Designing a minibinder against an archaeal hydroxyacylglutathione hydrolase

A phenylalanine one place from the end of the chain is the most distinctive residue of this site on the target, an archaeal hydroxyacylglutathione hydrolase. It sits on a terminal helix, alongside loops that mix histidines with charged and hydrophobic residues.

Target sequence: MRIRDGVYWYKEKGLFDANTYVIRDELTVLIDPGFEIYLGLRLEEMEEDGINAVDIDLITLTHLHPDHCNATAALKDISGAKVALHPSQMEYLDIMLEEVSRVLGVGTGPKFVVDSVLDENLSIGDTELRIVHTPGHSPGSVCFYVSAEKILICGDLVFEKSIGRTDLPFGNKEELEKSINKISALDTELLLPGHGAIIEGRSNVKRNYEFITECLDRHSRIFQ

Starting binder, 64 residues: MDEILERIAEALQRSFEERLERIRKRAEEEGETIKITKIEDDGSISYRVIFEDGEFIDFFLRRI

In silico complex, binder last:
Amino acid sequence: MRIRDGVYWYKEKGLFDANTYVIRDELTVLIDPGFEIYLGLRLEEMEEDGINAVDIDLITLTHLHPDHCNATAALKDISGAKVALHPSQMEYLDIMLEEVSRVLGVGTGPKFVVDSVLDENLSIGDTELRIVHTPGHSPGSVCFYVSAEKILICGDLVFEKSIGRTDLPFGNKEELEKSINKISALDTELLLPGHGAIIEGRSNVKRNYEFITECLDRHSRIFQ
Amino acid sequence: MDEILERIAEALQRSFEERLERIRKRAEEEGETIKITKIEDDGSISYRVIFEDGEFIDFFLRRI
């Protein structure tokens, strides 16, 4: 579903899936391909919007949890896209998937080839994505910020009236809280989380951060 | 339904119940009263942790 010029949202389809976002300019970038079992349905929705699998130039990730990255290898094979990861994701690539899969009692999924390492910015034409390291949910968690349009793709940092969990392997509550405070300083008109509803409007985004941070300020010692 | 999805569903349920129990234990240790309410909305299941001051935060079974 197109939500802005060159910006598309494909809702999570079921158990163990995530929201997929596509940013389209001269290059087409897909963020978080989700779980492989739902990839066919997602590709059908993309085709309805005029985006074929072969049109995808780059696959990248908000973080290395299987519900976001499991379909990466399959999508790369279908599309011919390159895979690009943030340096923090490269450090944890194999161990993150092993440990999360072990705790959940599921397989790691197919390995994928990483073609390049992302820097602080990604240019896809006139559109510039700033990449912000926001650890806590996982050590390799990042946000993608489209500063010109005030769009934040935040993975599992925050959701509508909720936060990312920190109790899976390599999670850190203190780091999550610091990352939320850091990212909440960005002027954001459209918040695109890894799960659940998008948040539209500068006031609505601000109220969501205030709701979360007030709860954490009073009650964070209870959460882990 | 795929056998893998059933195993994932069981693992998610177990992990989530353990997380809620840790929250209850921590609240008791801190002397803080909480209420945990199940919310079902369009087939989605979440749990709302409600504090005495009326503030809350939602936790979702399906969010890894």

Structures and outcomes alike are computed, not measured, with each effect drawn from comparing predicted interfaces. Each step mutates the parent sequence, meaning the best binder so far, and is judged against it. Mutations are always in the binder, while three-letter names such as Phe223 belong to the target unless marked otherwise.

Step 1. Leucine 12 to glutamate, glutamate 32 to tryptophan and arginine 62 to valine send computed binding sharply down. In the parent, positions 12 (helix) and 62 (loop) both touch Leu15, while loop position 32 hydrogen-bonds to His219 and forms a salt bridge with Arg221. The variant has no reliable placement. A charge beside Leu15 and the loss of polar bonds are both plausible costs.

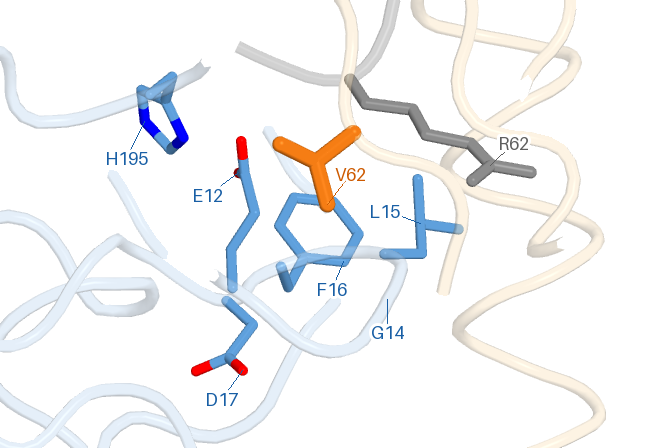
Arginine 62 to valine near the target's Leu15, Phe16 and His195, with the old side chain gray, the new one orange and target residues blue. Here and below, any dashes link polar atoms that lie close in one sampled model; only those that persist from model to model count as bonds in the text.

Step 2. With isoleucine 23 to valine, arginine 26 to glutamine and glutamate 30 to tryptophan, computed binding again goes far down. These helix positions originally cover Arg221, Ile222 and Phe223. Valine offers less hydrophobic surface, and tryptophan cannot keep glutamate's salt bridge to Arg221, but the model finds no dependable pose to tell these effects apart.

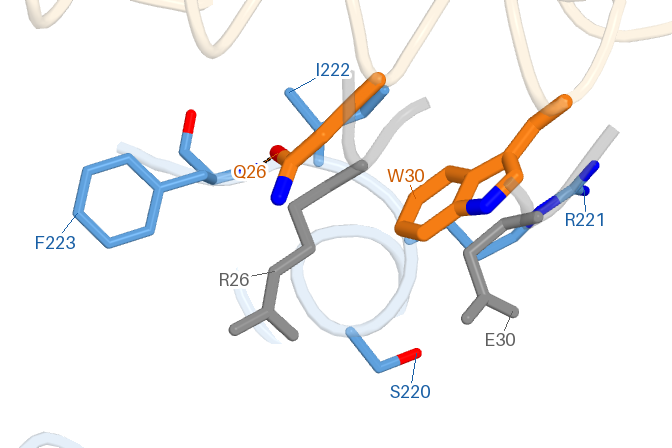
Arginine 26 to glutamine and glutamate 30 to tryptophan, beside the target's Arg221, Ile222 and Phe223.

Step 3. Isoleucine 64 to phenylalanine leaves computed binding about level, and the parent stays. This last binder residue nestles among Phe16, His65, Asp67 and Leu104. The ring trades side-chain contact with His65 for Leu168, while the backbone keeps its hydrogen bonds to His65 and His137. The pocket apparently accepts extra bulk without rewarding it.

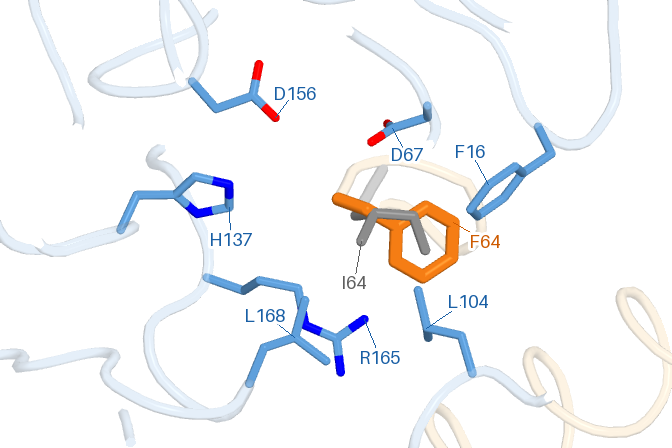
Isoleucine 64 to phenylalanine among the target's Phe16, Asp67, Leu104 and Leu168.

Step 4. Leucine 5 to arginine, glutamate 32 to methionine and isoleucine 57 to tryptophan take computed binding down. The original helix leucine rests on Ile37, and the isoleucine, on the third strand, fits against Ile163, Cys215 and Phe223. The variant's position is uncertain. Tryptophan may crowd that hollow, though a new charge by Ile37 or the lost polar bonds at 32 could also be responsible.

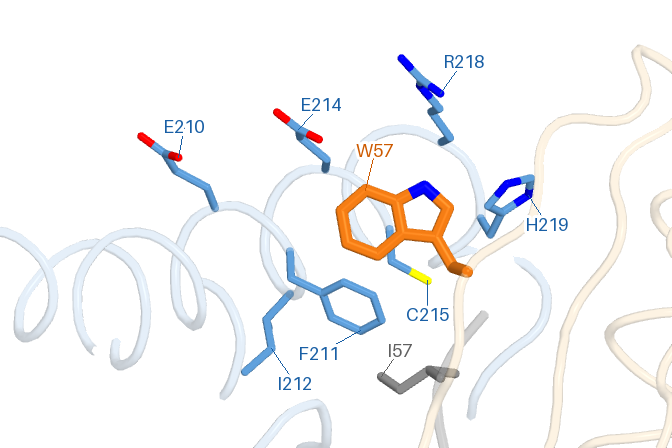
Isoleucine 57 to tryptophan near the target's Phe211 and Cys215, with the variant laid onto the earlier design's pose.

Step 5. After phenylalanine 51 to leucine, phenylalanine 60 to glycine and isoleucine 64 to valine, computed binding goes down. On the second strand, the ring at 51 spans Cys215, His219, Ile222 and Phe223, whereas leucine reaches only His219. Glycine in the final loop gives up side-chain contact with Ser162 but makes backbone bonds there, and valine loses the backbone bonds to His65 and His137. Thinner packing probably contributes.

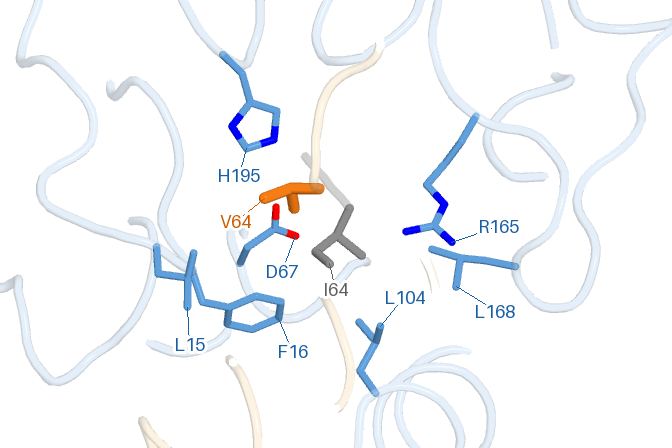
Isoleucine 64 to valine near the target's Phe16, Leu104 and His195.

Step 6. Aspartate 2 to glutamate, isoleucine 8 to glutamine and alanine 27 to serine bring computed binding down. Position 2 has no lasting contact in the parent, but along the helix 8 lies among Leu15, Phe16, Phe35 and Val106, and 27 meets Ile222. Polar groups probably suit these oily surfaces poorly, although no trustworthy pose emerges to confirm it.

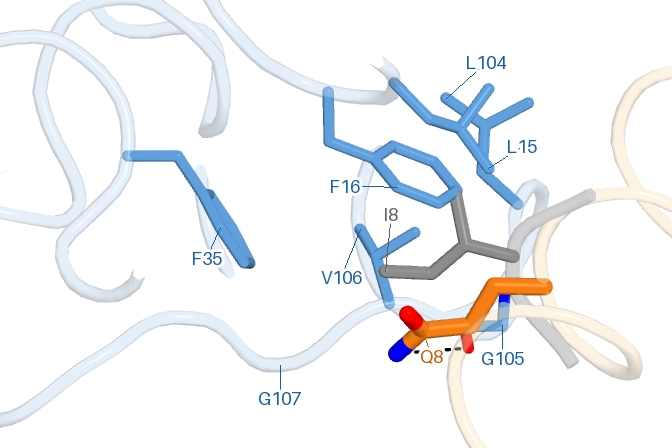
Isoleucine 8 to glutamine beside the target's Leu15, Phe16, Phe35 and Val106.

Step 7. Computed binding goes down with serine 15 to methionine, arginine 22 to leucine and phenylalanine 56 to leucine. On the helix, methionine exchanges a hydrogen bond to Arg165 for contact with Val103, and leucine 22 drops the salt bridge to Asp167. On the strand, leucine 56 only grazes Phe211, where the ring lay against both it and Lys161. Any of these losses could matter.

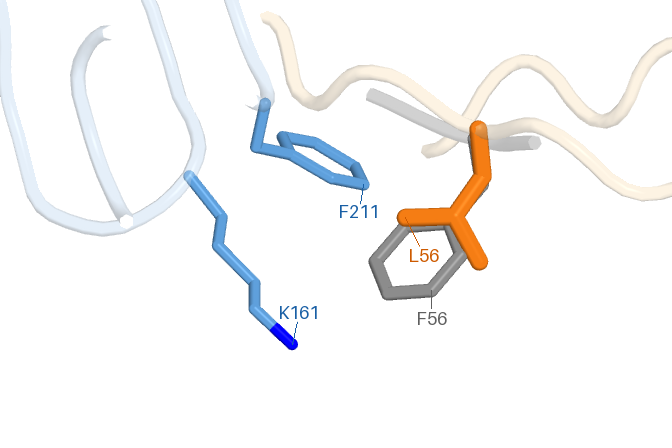
Phenylalanine 56 to leucine next to the target's Lys161 and Phe211.

Step 8. Arginine 26 to lysine, glutamate 32 to aspartate and phenylalanine 60 to tyrosine look conservative, and computed binding goes steeply down. The original residues touch Ile222, His219 and Ser162, respectively, and the variant cannot be placed with confidence. The shorter aspartate might fall short of its polar partners, but the contacts leave the size of the drop unexplained.

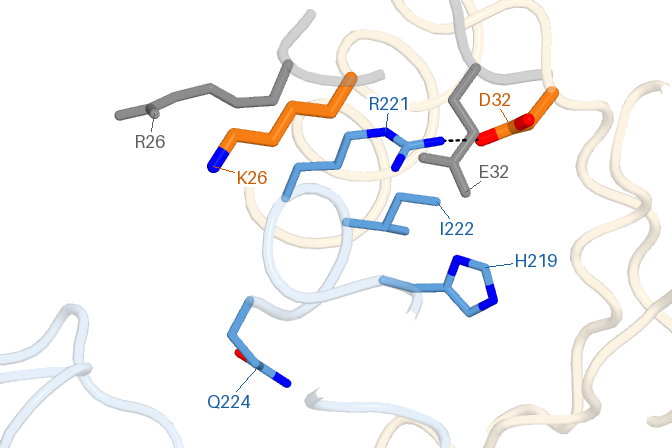
Glutamate 32 to aspartate and arginine 26 to lysine, near the target's His219, Arg221 and Ile222.

Step 9. With arginine 26 to asparagine, phenylalanine 51 to proline and phenylalanine 59 to leucine, computed binding goes down. The binder shifts. Asparagine leaves Ile222 to bond with the backbone of Arg221, and leucine 59 extends its strand contact from Phe223 to Phe211, Cys215 and Ile222. Proline loses the ring's hold on the terminal helix and, lacking a backbone NH, may also disturb its own strand.

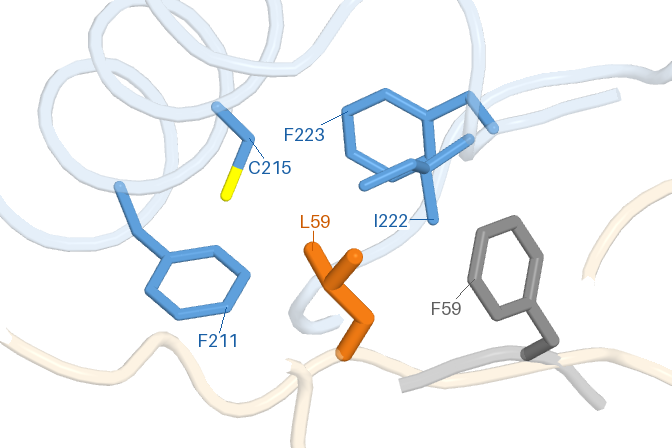
Phenylalanine 59 to leucine among the target's Phe211, Cys215, Ile222 and Phe223, with the old binder laid onto the new pose.

Step 10. Aspartate 58 to tyrosine, arginine 62 to aspartate and isoleucine 64 to valine move computed binding up, giving a new parent sequence. On the third strand, tyrosine keeps the backbone bond to Ser162, adds one to Lys161 and leans against that lysine. Aspartate 62 merely brushes Leu15, and valine this time retains the bonds to His65 and His137. Closer pairing with the Lys161 loop is a plausible reason, though no mutation is isolated.

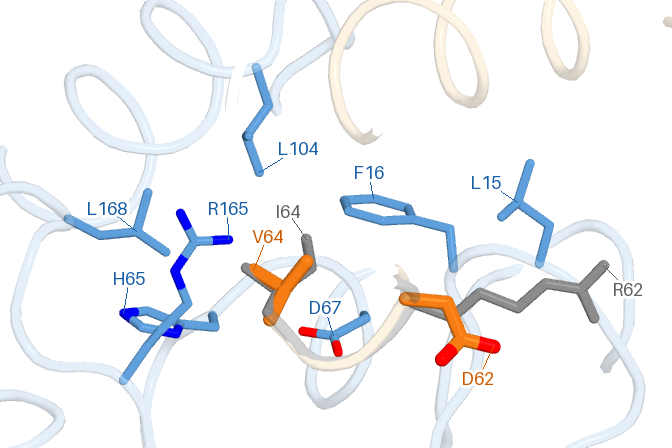
Isoleucine 64 to valine and arginine 62 to aspartate, near the target's Leu15, Phe16, His65 and Leu104.

Step 11. Glutamate 55 to histidine, alone, sends computed binding up and is carried forward. This strand glutamate forms a salt bridge with Arg218 but also sits close to the like-charged Glu214. Histidine settles against Glu214, Cys215, Arg218 and His219. Relief of repulsion and broader packing seem to outweigh losing salt bridges to Arg218, both here and from binder Asp53.

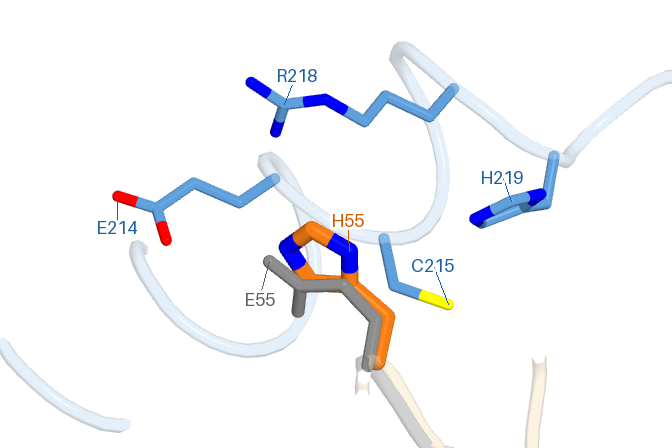
Glutamate 55 to histidine beside the target's Glu214, Cys215, Arg218 and His219.

Step 12. Arginine 63 to glutamine takes computed binding down. Both side chains at this loop position touch Phe159 and His195, so the direct partners do not explain the drop. Glutamine may cover those rings less fully, and binder Asp62 now lies near the target's Glu12, a possible source of repulsion.

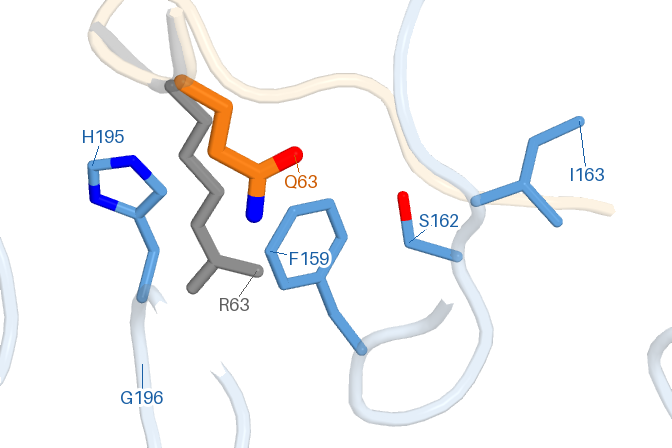
Arginine 63 to glutamine next to the target's Phe159 and His195.

Step 13. On changing phenylalanine 60 to leucine, computed binding goes down. The ring rests against Ser162, which leucine scarcely reaches. That contact, or the ring's support for the binder's own loop, appears to count, and hydrophobicity alone does not replace it.

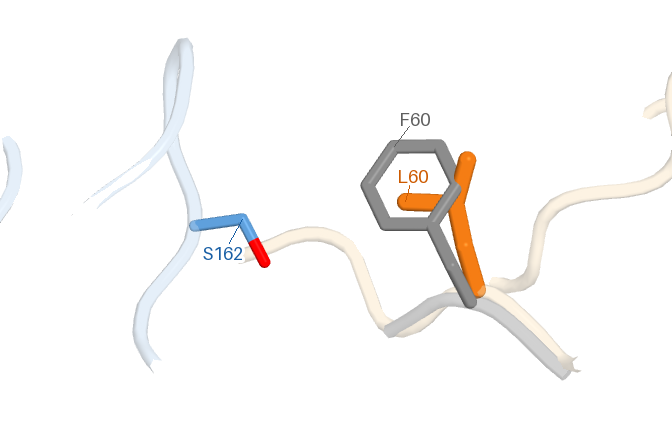
Phenylalanine 60 to leucine beside the target's Ser162.

Step 14. Isoleucine 23 to alanine, phenylalanine 51 to histidine and phenylalanine 59 to tyrosine drive computed binding far down. Alanine hardly meets Ile222, the more polar histidine holds none of the old ring's contacts, and tyrosine leaves Phe223. Together they uncover much of the terminal helix's hydrophobic face, the likely cause.

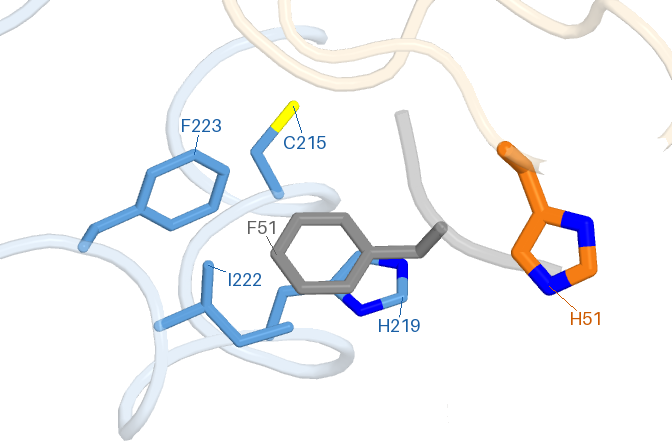
Phenylalanine 51 to histidine near the target's Cys215, His219, Ile222 and Phe223.

Step 15. With arginine 22 to lysine, glutamate 32 to leucine and isoleucine 34 to lysine, computed binding goes down by a wide margin. In the parent, 22 pairs with Asp167, 32 bonds to His219, and 34, on the first strand, has no consistent partner. No convincing pose remains. Leucine cannot make the His219 bond, and lysine 34 might unsettle the binder's fold.

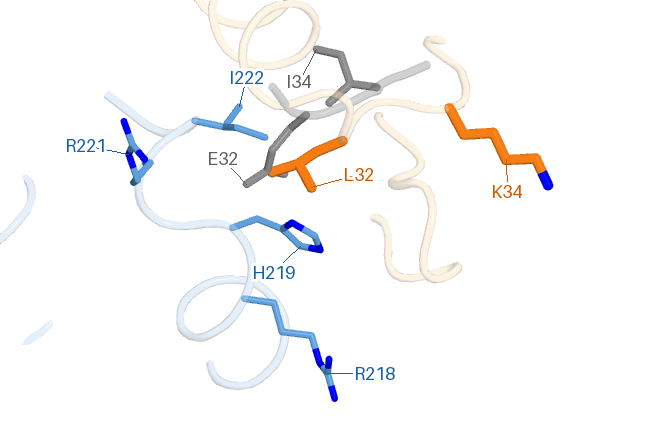
Glutamate 32 to leucine and isoleucine 34 to lysine, near the target's His219, Arg221 and Ile222.

Step 16. Arginine 63 to tyrosine leaves computed binding essentially unchanged, and is not kept. Tyrosine meets Phe159 and His195 just as arginine does. Read with step 12, this suggests that a large side chain with a flat end matters more here than positive charge.

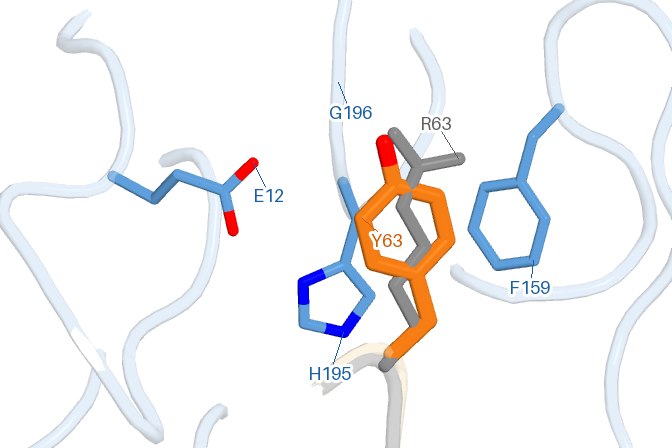
Arginine 63 to tyrosine beside the target's Phe159 and His195.

Step 17. Arginine 19 to phenylalanine, arginine 26 to asparagine and isoleucine 57 to leucine push computed binding up, and all are kept. On the helix, phenylalanine preserves contact with Arg165 and Asp167 without placing a positive charge beside Arg165. Asparagine still touches Ile222, and its hydrogen bonds go to the backbone of Ile222 and Gln224, where arginine's went to that of Arg221. Leucine leaves Ser162 but adds Phe211, Ile212 and Cys215. Less repulsion and a fuller hollow plausibly outweigh binder Arg22 losing its salt bridge to Asp167, though the credit cannot be divided.

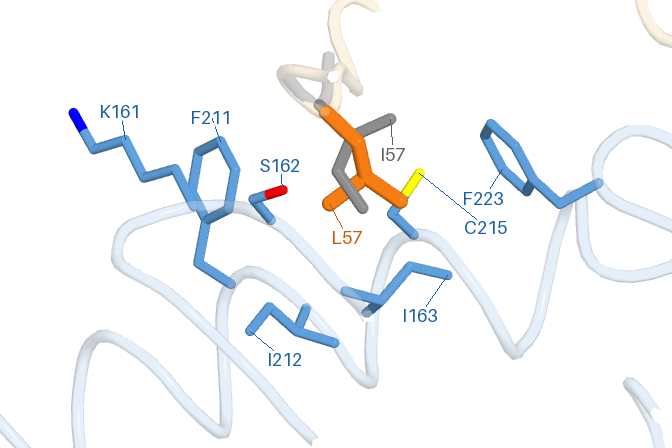
Isoleucine 57 to leucine among the target's Ile163, Phe211, Ile212, Cys215 and Phe223.

The best design combines the mutations of steps 10, 11 and 17. Its computed binding is far above that of the start, and its interface is predicted with confidence.

Final binder: MDEILERIAEALQRSFEEFLERIRKNAEEEGETIKITKIEDDGSISYRVIFEDGHFLYFFLDRV

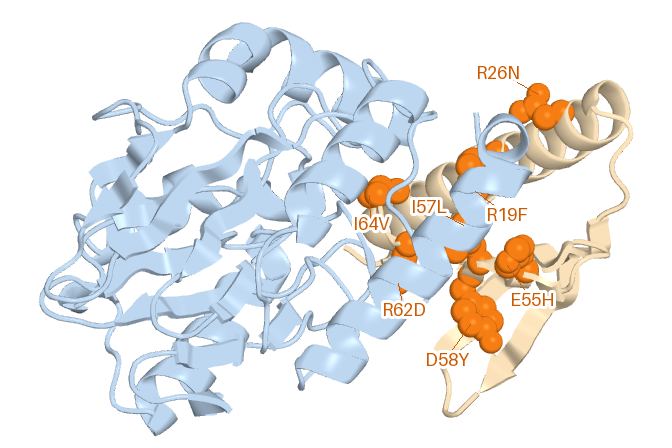
The whole final complex, with the target pale blue, the binder pale orange and side chains that differ from the start as orange spheres.

For this target, the predictions favor hydrophobic cover around Phe223 and its neighbors, supplied by binder Phe51, Leu57 and Phe59, with binder Phe56 on Phe211. At the rim they favor binder Glu30 pairing with Arg221 and binder Glu32 bonding to His219. Every variant altering position 32 or 51 fares worse, although neither is changed alone. The patch around Leu15, Phe16 and Leu104 appears to want nonpolar side chains at binder positions 8, 12 and 64, with latitude in size at 64.

Single mutations give the firmest guidance: histidine over glutamate at 55, phenylalanine over leucine at 60, and arginine or tyrosine over glutamine at 63. Grouped mutations add tentative support for tyrosine at 58, whose backbone pairs with Lys161 and Ser162, and phenylalanine at 19. The predictions argue against like charges beside Glu214 or Arg165, polar groups on the hydrophobic patches, and smaller side chains that leave Ile222 and Phe223 uncovered.